Researcher: The target is a DUF6197 family protein from Streptomyces, and the binder is a nanobody.
Target sequence: MPSTHRVLRRMATVINTHGLHRGEQFAAHGPTDALDICAIAYIVAEDRPAPAVFFNDEVASFELIEASDRAMAAIRAISAALDTEPCDTNGGPDYIEHVSNWAATPPIGATEPPTTSEVIGRILRAADSIARDHTLPPHHHAA
Starting nanobody: QVQLQESGGGLVQPGGSLRLSCAASGTTVSTSQMGWYRQAPGKERELVASISSRGGTQYAESVEGRFTISRDNVKNTLYLQMNSLKPEDTAMYYCRDLRKNSWGQGTQVTVSS

Predicted starting complex, target first:
């Protein structure tokens, strides 16, 4: 069973190879195999090809990703590393929206969302932090 | 293609209320991540409130409890209900479709005695 930091590192490899999908749905047909960042968490965590629902059924896609404990552990780890908090729904924090929206939305004053390099860098720092915390008492992100 | 038009701004006394509207075309407000931002003179534009595609909301600390973001699927319109207005709420208010990075022209809110 892959640990969260291993899932995060594999996500970084997938993003580097295939890019990110930042549009509607979790995937779109096009010249690349790019997927939404949370869709990537799912396919890496479950070691499966992207299911068809990622292209055309947002509700089913949320449910599928939320049902994967390993994908959600990776998504929550990324969410915890962001400077903002997830939106709250009646069911609790929406980590998928938090992470997907961060990766797809230009910061204030910018014209473009975070670059794939910036996304990869944030993921790898989160992975390193988790691996380091595994061997130390409970805290703390090196600044 | 996305067009956002804010309305509902104006001059209001401290403690008063306003409701801002953002009429949208070229996007579906009910399924998009939408937000209200504001910019006071000499300051950076800041997030006021946002609503996710699944209806989750987020508010700036300075407005929480006083402002409410909502939307009307039939009218394809985003709203910001602003209660208990303070002079520091004076700003130009902008509607945004976050992922499309589309902005309205803004509506001025002025809170003064």
């Amino acid at each position: 069973m892959p640990s969260t930091h291993r899932v995060l590192r594999r996500m970084a490899t997938v993003i580097n190879t295939h890019g990110l999908h930042r549009g509607e749905q979790f995937a779109a047909h096009g010249p690349t195999d790019a997927l939404d960042i949370c869709a990537i968490a799912y396919i890496v965590a479950e070691d499966r090809p992207a299911p068809a629902v990622f292209f055309n059924d947002e509700v089913a896609s949320f449910e599928l990703i939320e049902a994967s404990d390993r994908a959600m552990a990776a998504i929550r780890a990324i969410s915890a590393a962001l400077d903002t908090e997830p939106c709250d729904t009646n069911g609790g924090p929406d980590y998928i929206e938090h992470v997907s929206n961060w990766a797809a939305t230009p910061p204030i004053g910018a014209t473009e969302p975070p670059t794939t390099s910036e996304v990869i860098g944030r993921i790898l720092r989160a992975a390193d932090s988790i691996a380091r915390d595994h061997t130390l008492p409970p805290h703390h992100h090196a600044a | 293609q996305v067009q956002l038009q804010e309305s509902g701004g104006g001059l209001v006394q401290p403690g008063g209320s306003l409701r801002l509207s953002c009429a949208a075309s070229g996007t579906t407000v009910s399924t998009s991540q939408m937000g209200w931002y504001r910019q006071a003179p000499g300051k950076e534009r800041e997030l006021v409130a946002s609503i996710s595609s699944r209806g989750g909301t987020q508010y700036a600390e300075s407005v929480e409890g006083r402002f409410t973001i909502s939307r009307d699927n039939v009218k394809n319109t985003l709203y910001l209900q602003m209660n208990s207005l303070k002079p520091e709420d004076t700003a130009m208010y902008y509607c945004r479709d976050l992922r499309k990075n589309s902005w309205g022209q803004g509506t001025q809110v002025t809170v003064s005695s």
The structures and the binding effects alike are computed, by scoring interfaces that a model generated; none of this is measured.

Researcher: Take the starting design first, numbering each chain sequentially. Gln58, in the nanobody's CDR2, uses its side chain to hydrogen-bond to the backbone of target Glu85. Tell me whether the Gln58 to Lys mutant gains or loses affinity for the target.

Modeller: It is predicted to lose affinity, so the starting design remains the best design so far. With Lys58 the model finds no placement it can trust. Lysine can also donate hydrogen bonds, and its positive charge should not mind a nearby glutamate, so the contacts don't explain the loss.

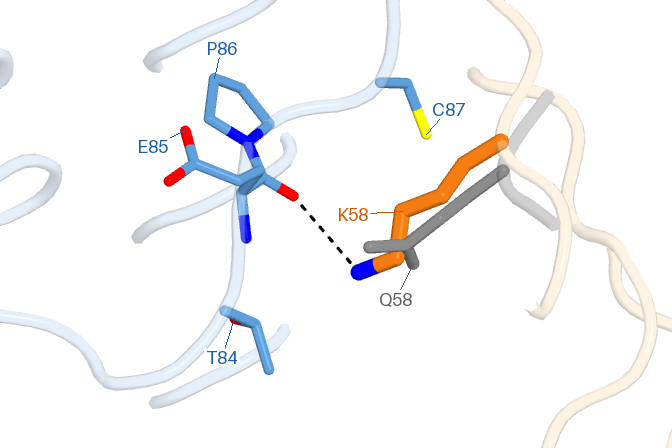
Gln58 to Lys, with the old side chain in gray, the new one in orange and target residues Thr84, Glu85, Pro86 and Cys87 in blue. Only one of the repeated predictions is pictured each time, with dashes for its possible hydrogen bonds; a bond that most other predictions lack is treated as absent in the text.

Researcher: Next is Ser50, also in CDR2, a small residue that only grazes target Cys87. Is Ser50 to His deleterious to binding of the target?

Modeller: No, it is predicted to be neutral, and the best design so far stands. His50 does pack against Cys87, and the nanobody's Gln33 picks up packing on target Glu97, but Leu98 in CDR3 loses its packing on target Thr105. Perhaps the gains and the loss roughly cancel.

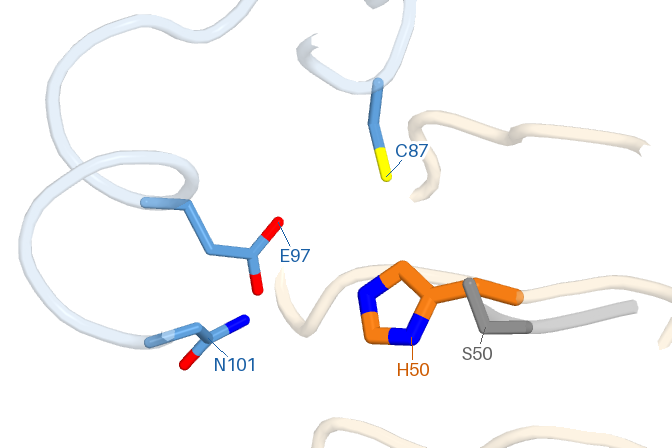
Ser50 to His, drawn with target residues Cys87, Glu97 and Asn101.

Researcher: Arg54, at the same CDR2 surface, packs on target Phe62 and forms salt bridges with target Glu66 and Asp94. I was wondering whether you might tell me if changing Arg54 to Trp makes this a weaker binder.

Modeller: Yes, a much weaker one by prediction, and the best design so far is unchanged. The modelled complex no longer holds together reliably. Tryptophan could still offer surface to Phe62, but it has no charge with which to answer the two acids, which is the likely reason.

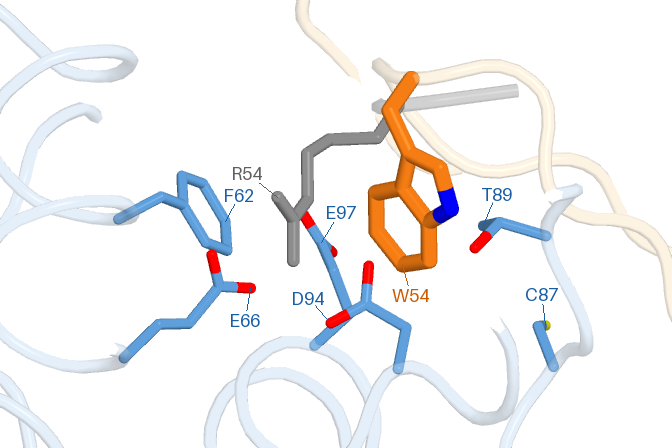
Arg54 to Trp, the mutant laid onto the earlier design's pose, with target residues Phe62, Glu66, Cys87, Thr89, Asp94 and Glu97.

Researcher: Now Gln33 in CDR1, which packs on target Asn101, a helix residue. Predict the outcome of Gln33 to Leu on complex formation with the target.

Modeller: Complex formation is predicted to be favoured, and this mutant becomes the best design so far. Leu33 packs on the same asparagine. Nearby, Ser52 trades its packing on target Glu97 for a hydrogen bond to it, and Arg54 adds a backbone hydrogen bond to that glutamate. Gln33 made no hydrogen bond to the target, so a greasy side chain probably gives up little there.

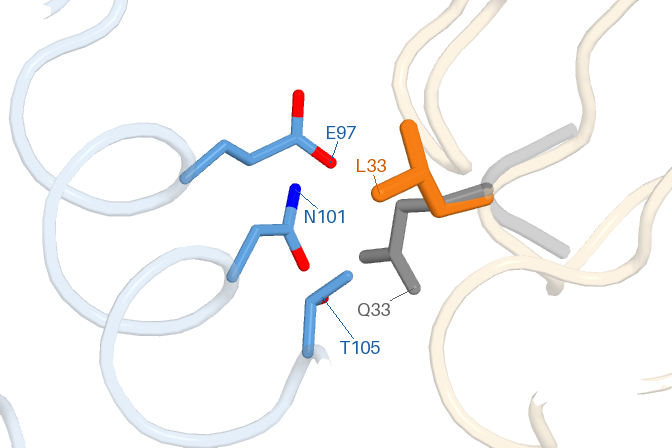
Gln33 to Leu, with target residues Glu97, Asn101 and Thr105.

Researcher: With Leu33 in place, go back to Ser50, still just grazing target Cys87. Tell me whether Ser50 to Trp gains or loses affinity.

Modeller: It gains affinity, by a large predicted margin, and is carried forward as the best design so far. Trp50 packs on target Thr84 and Cys87, Ser52 now packs on Cys87 too, and the side chain of Gln58 gains a hydrogen bond to the backbone of target Pro86. The likely reason is size: a broad aromatic ring covers surface that serine leaves bare.

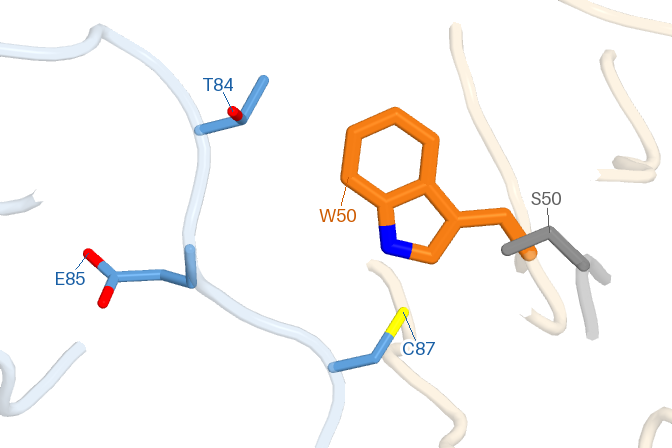
Ser50 to Trp, with target residues Thr84, Glu85 and Cys87.

Researcher: In CDR3, Arg99 hydrogen-bonds to the backbones of target Arg22 and Ser100 and to target Asn101, and packs on Asn101 and Ala104. Is Arg99 to Gln deleterious to binding?

Modeller: Yes, severely so in the prediction, and the best design so far stays put. No dependable pose comes back. Glutamine is polar, but it is shorter than arginine and has fewer hydrogen bonds to give, so it probably can't serve all those partners.

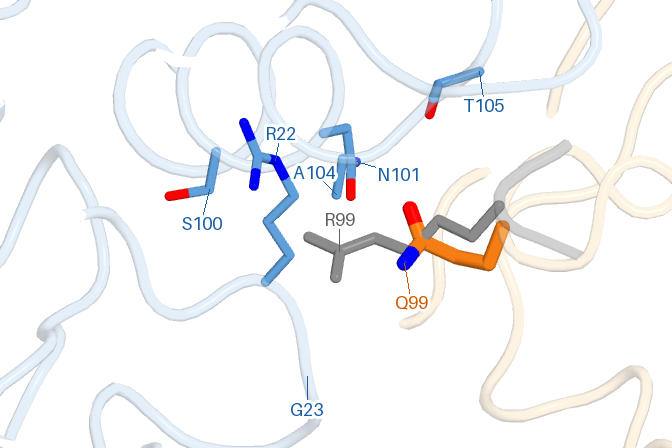
Arg99 to Gln, the mutant laid onto the earlier design's pose, with target residues Arg22, Gly23, Ser100, Asn101, Ala104 and Thr105.

Researcher: Ser53 in CDR2 hydrogen-bonds to target Glu97. I was wondering whether the Ser53 to Asp change makes this a weaker binder.

Modeller: Yes, a weaker binder is predicted, and the change is not kept. Asp53 sits close to target Glu58 and Glu97, and neighbouring Arg54 loses its salt bridge with target Glu66. Repulsion between negative charges is the likely cause.

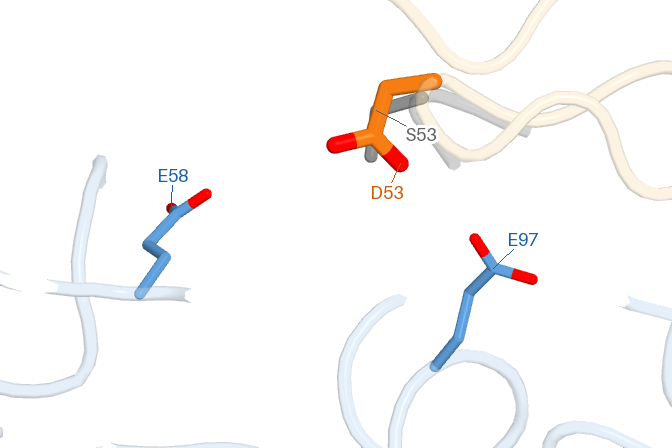
Ser53 to Asp, with target residues Glu58 and Glu97.

Researcher: Thr57, near the end of CDR2, meets target Asp88 through a hydrogen bond between the two backbones. Predict the outcome of Thr57 to Val on complex formation.

Modeller: It is predicted to leave complex formation essentially unaffected, so the best design so far remains. The backbone hydrogen bond is still there. Valine is close to threonine in size, and the side chain isn't what makes the contact, which plausibly explains the tie.

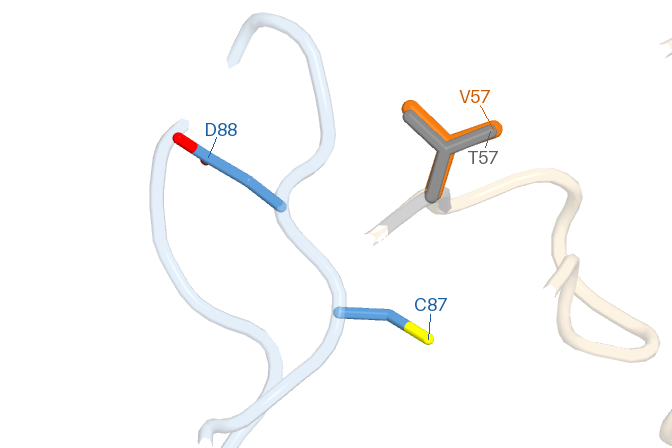
Thr57 to Val, with target residues Cys87 and Asp88.

Researcher: Same position, same backbone contact with Asp88, but a much bigger side chain: Thr57 to Tyr. Does this mutant gain or lose affinity?

Modeller: It is expected to lose affinity, and it is set aside. Yet the backbone hydrogen bond to Asp88 survives, so the listed contacts don't account for the drop. Tyrosine's bulk may be the trouble, but that is a guess.

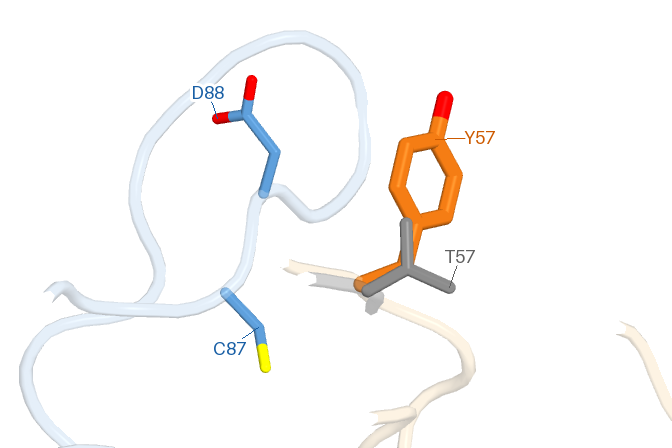
Thr57 to Tyr, with target residues Cys87 and Asp88.

Researcher: Ser52, in the middle of the CDR2 contact, packs on target Cys87 and hydrogen-bonds to target Glu97. Is Ser52 to His deleterious?

Modeller: Yes, deleterious by prediction, and the best design so far is retained. His52 actually touches more: it packs on target Cys87, Thr89, Asp94 and Glu97 and hydrogen-bonds to Thr89. Gln58 also regains its bond to the backbone of Glu85. Against that, Trp50 loses Thr84, Arg54 loses its backbone hydrogen bond to Glu97, and Thr57 loses Asp88. Those losses around it may outweigh what histidine adds.

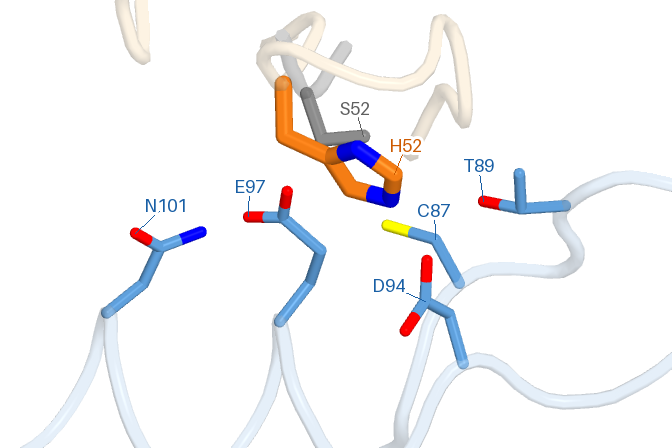
Ser52 to His, with target residues Cys87, Thr89, Asp94, Glu97 and Asn101.

Researcher: Back to Arg54, which now packs on target Phe62, Asp94 and Glu97, keeps its salt bridges with Glu66 and Asp94, and has a backbone hydrogen bond to Glu97. Would Arg54 to Leu make a weaker binder?

Modeller: Yes, far weaker in the prediction, so Arg54 stays. The model can't settle on a convincing complex. Leucine, like tryptophan before it, is uncharged, and the shared flaw is probably the missing positive charge beside the target's acids.

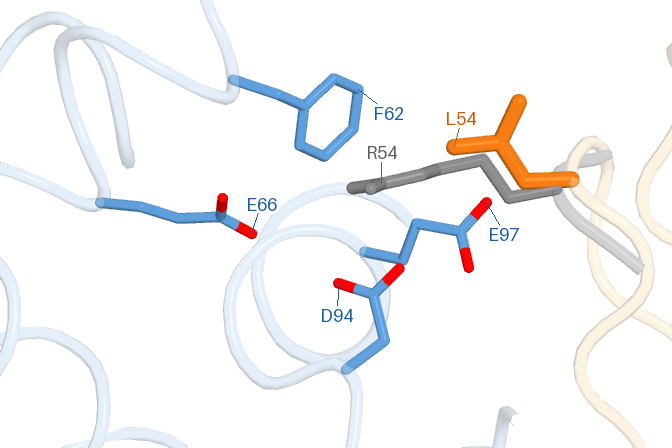
Arg54 to Leu, the mutant laid onto the earlier design's pose, with target residues Phe62, Glu66, Asp94 and Glu97.

Researcher: The nanobody has its own Asn101, in CDR3. It packs on target Pro106 and its side chain hydrogen-bonds to the backbone of target Ala110. Predict the outcome of Asn101 to Asp on complex formation.

Modeller: Complex formation is predicted to be strongly disfavoured, and the best design so far holds. Asp101 keeps no stable contact with the target, and the whole nanobody shifts. Leu33 leaves target Asn101 for Thr105, Tyr37 loses target Ile108 while Leu47 finds it, Trp50 loses Thr84, and Arg54 packs on Thr89. Aspartate is about the same size as asparagine, so the new negative charge and the lost amide are the likely culprits.

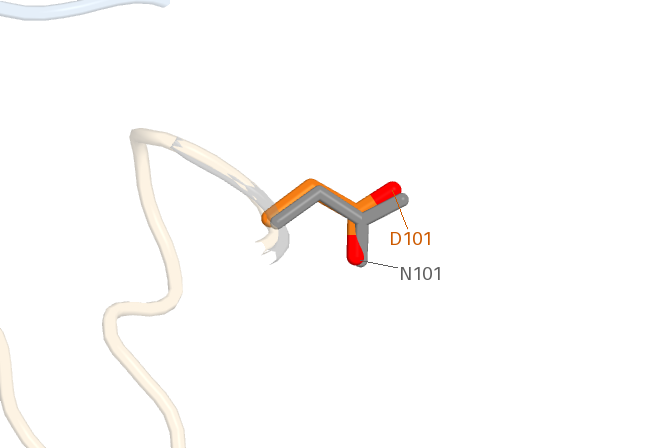
Asn101 to Asp in the nanobody, the old binder laid onto the new pose; no target residue lies close enough to be drawn.

Researcher: Return to Arg99, with its hydrogen bonds to target Arg22, Ser100 and Asn101 and its packing on Asn101 and Ala104. Tell me whether Arg99 to Asp gains or loses affinity.

Modeller: It loses affinity, with a large predicted drop, and is not adopted. Again no credible pose emerges. Aspartate is short and carries the opposite charge, so it likely can't replace arginine's hydrogen bonds.

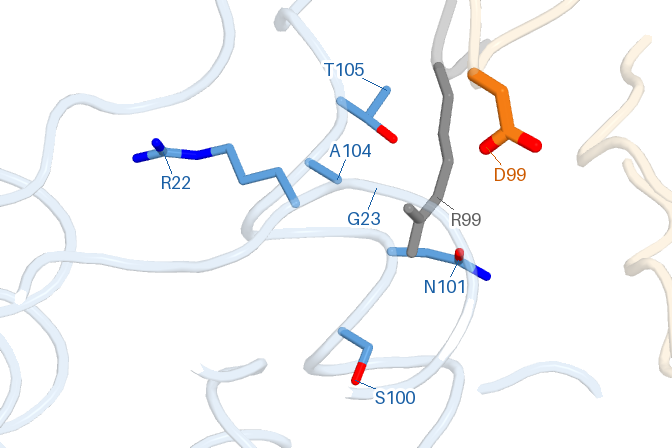
Arg99 to Asp, the mutant laid onto the earlier design's pose, with target residues Arg22, Gly23, Ser100, Asn101, Ala104 and Thr105.

Researcher: And a greasy replacement for the same arginine and the same contacts: is Arg99 to Ile deleterious?

Modeller: Yes, again by a wide predicted margin, and the best design so far keeps its arginine. The interface is not modelled with any confidence. Isoleucine might pack near Ala104, but its side chain can't hydrogen-bond at all, which probably matters most.

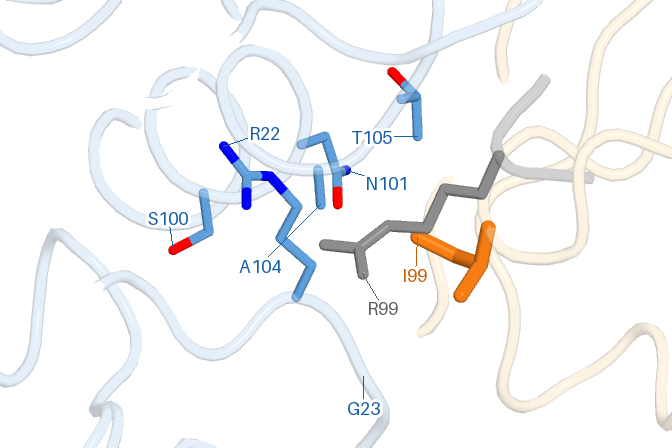
Arg99 to Ile, with target residues Arg22, Gly23, Ser100, Asn101, Ala104 and Thr105.

Researcher: Ser52 once more, packing on target Cys87 and hydrogen-bonding to target Glu97. I was wondering whether Ser52 to Ile makes this a weaker binder.

Modeller: Not weaker; stronger, according to the prediction, and it becomes the best design so far. Ile52 packs on target Cys87, Asp94 and Glu97, Arg54 gains a salt bridge with Glu97, and Gln58 bonds to the backbone of Glu85. Trp50 loses Thr84, Ser53 its hydrogen bond to Glu97, and Thr57 its bond to Asp88. Two of those losses also occurred with histidine, so they can't by themselves decide the result. Isoleucine's apolar bulk may suit the spot better.

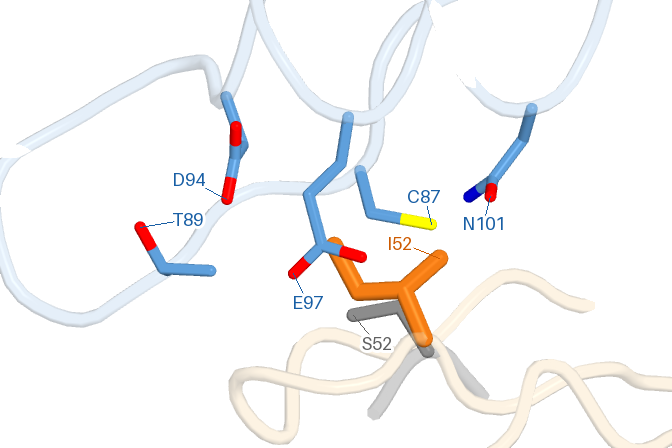
Ser52 to Ile, with target residues Cys87, Thr89, Asp94, Glu97 and Asn101.

Researcher: Which design is the best overall, then?

Modeller: This last one, carrying Gln33 to Leu, Ser50 to Trp and Ser52 to Ile, and predicted to bind far more strongly than the start.
Final nanobody: QVQLQESGGGLVQPGGSLRLSCAASGTTVSTSLMGWYRQAPGKERELVAWIISRGGTQYAESVEGRFTISRDNVKNTLYLQMNSLKPEDTAMYYCRDLRKNSWGQGTQVTVSS

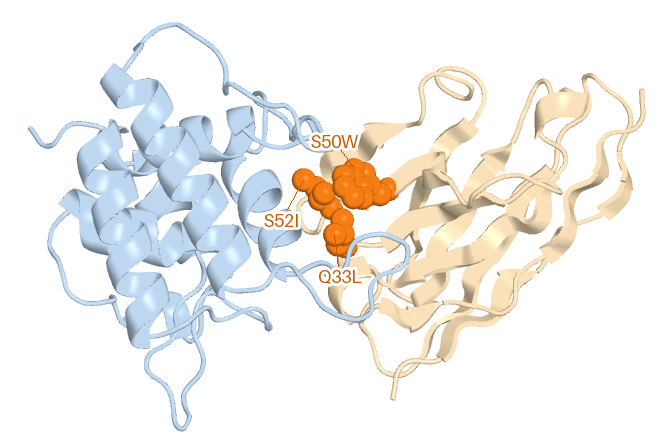
The whole final complex, target in pale blue and nanobody in pale orange, with the changed side chains as orange spheres.

Researcher: What does this target want from a binder?

Modeller: The predictions favor keeping two arginines. Arg54 faces the acids Glu66, Asp94 and Glu97, and neither uncharged replacement is tolerated. Arg99 reaches backbones and Asn101 on the target, and no polar, acidic or greasy substitute works. Asn101 of the nanobody should stay an amide, since aspartate displaces the pose.

Around them, the predictions favor apolar surface: leucine at 33, a large aromatic at 50, isoleucine at 52. Histidine is only neutral at 50, though it was tried before Leu33 was present, and it is worse at 52 despite more contacts, so counting contacts is a poor guide. Position 57 accepts valine but not tyrosine, and 58 prefers glutamine to lysine, for reasons the contacts leave open.

What to avoid is negative charge near the target's Glu58 and Glu97, as aspartate at 53 shows. Tyr37, Arg96 and Leu98 also touch the target in the final model, but no change was tried there, so their importance remains untested.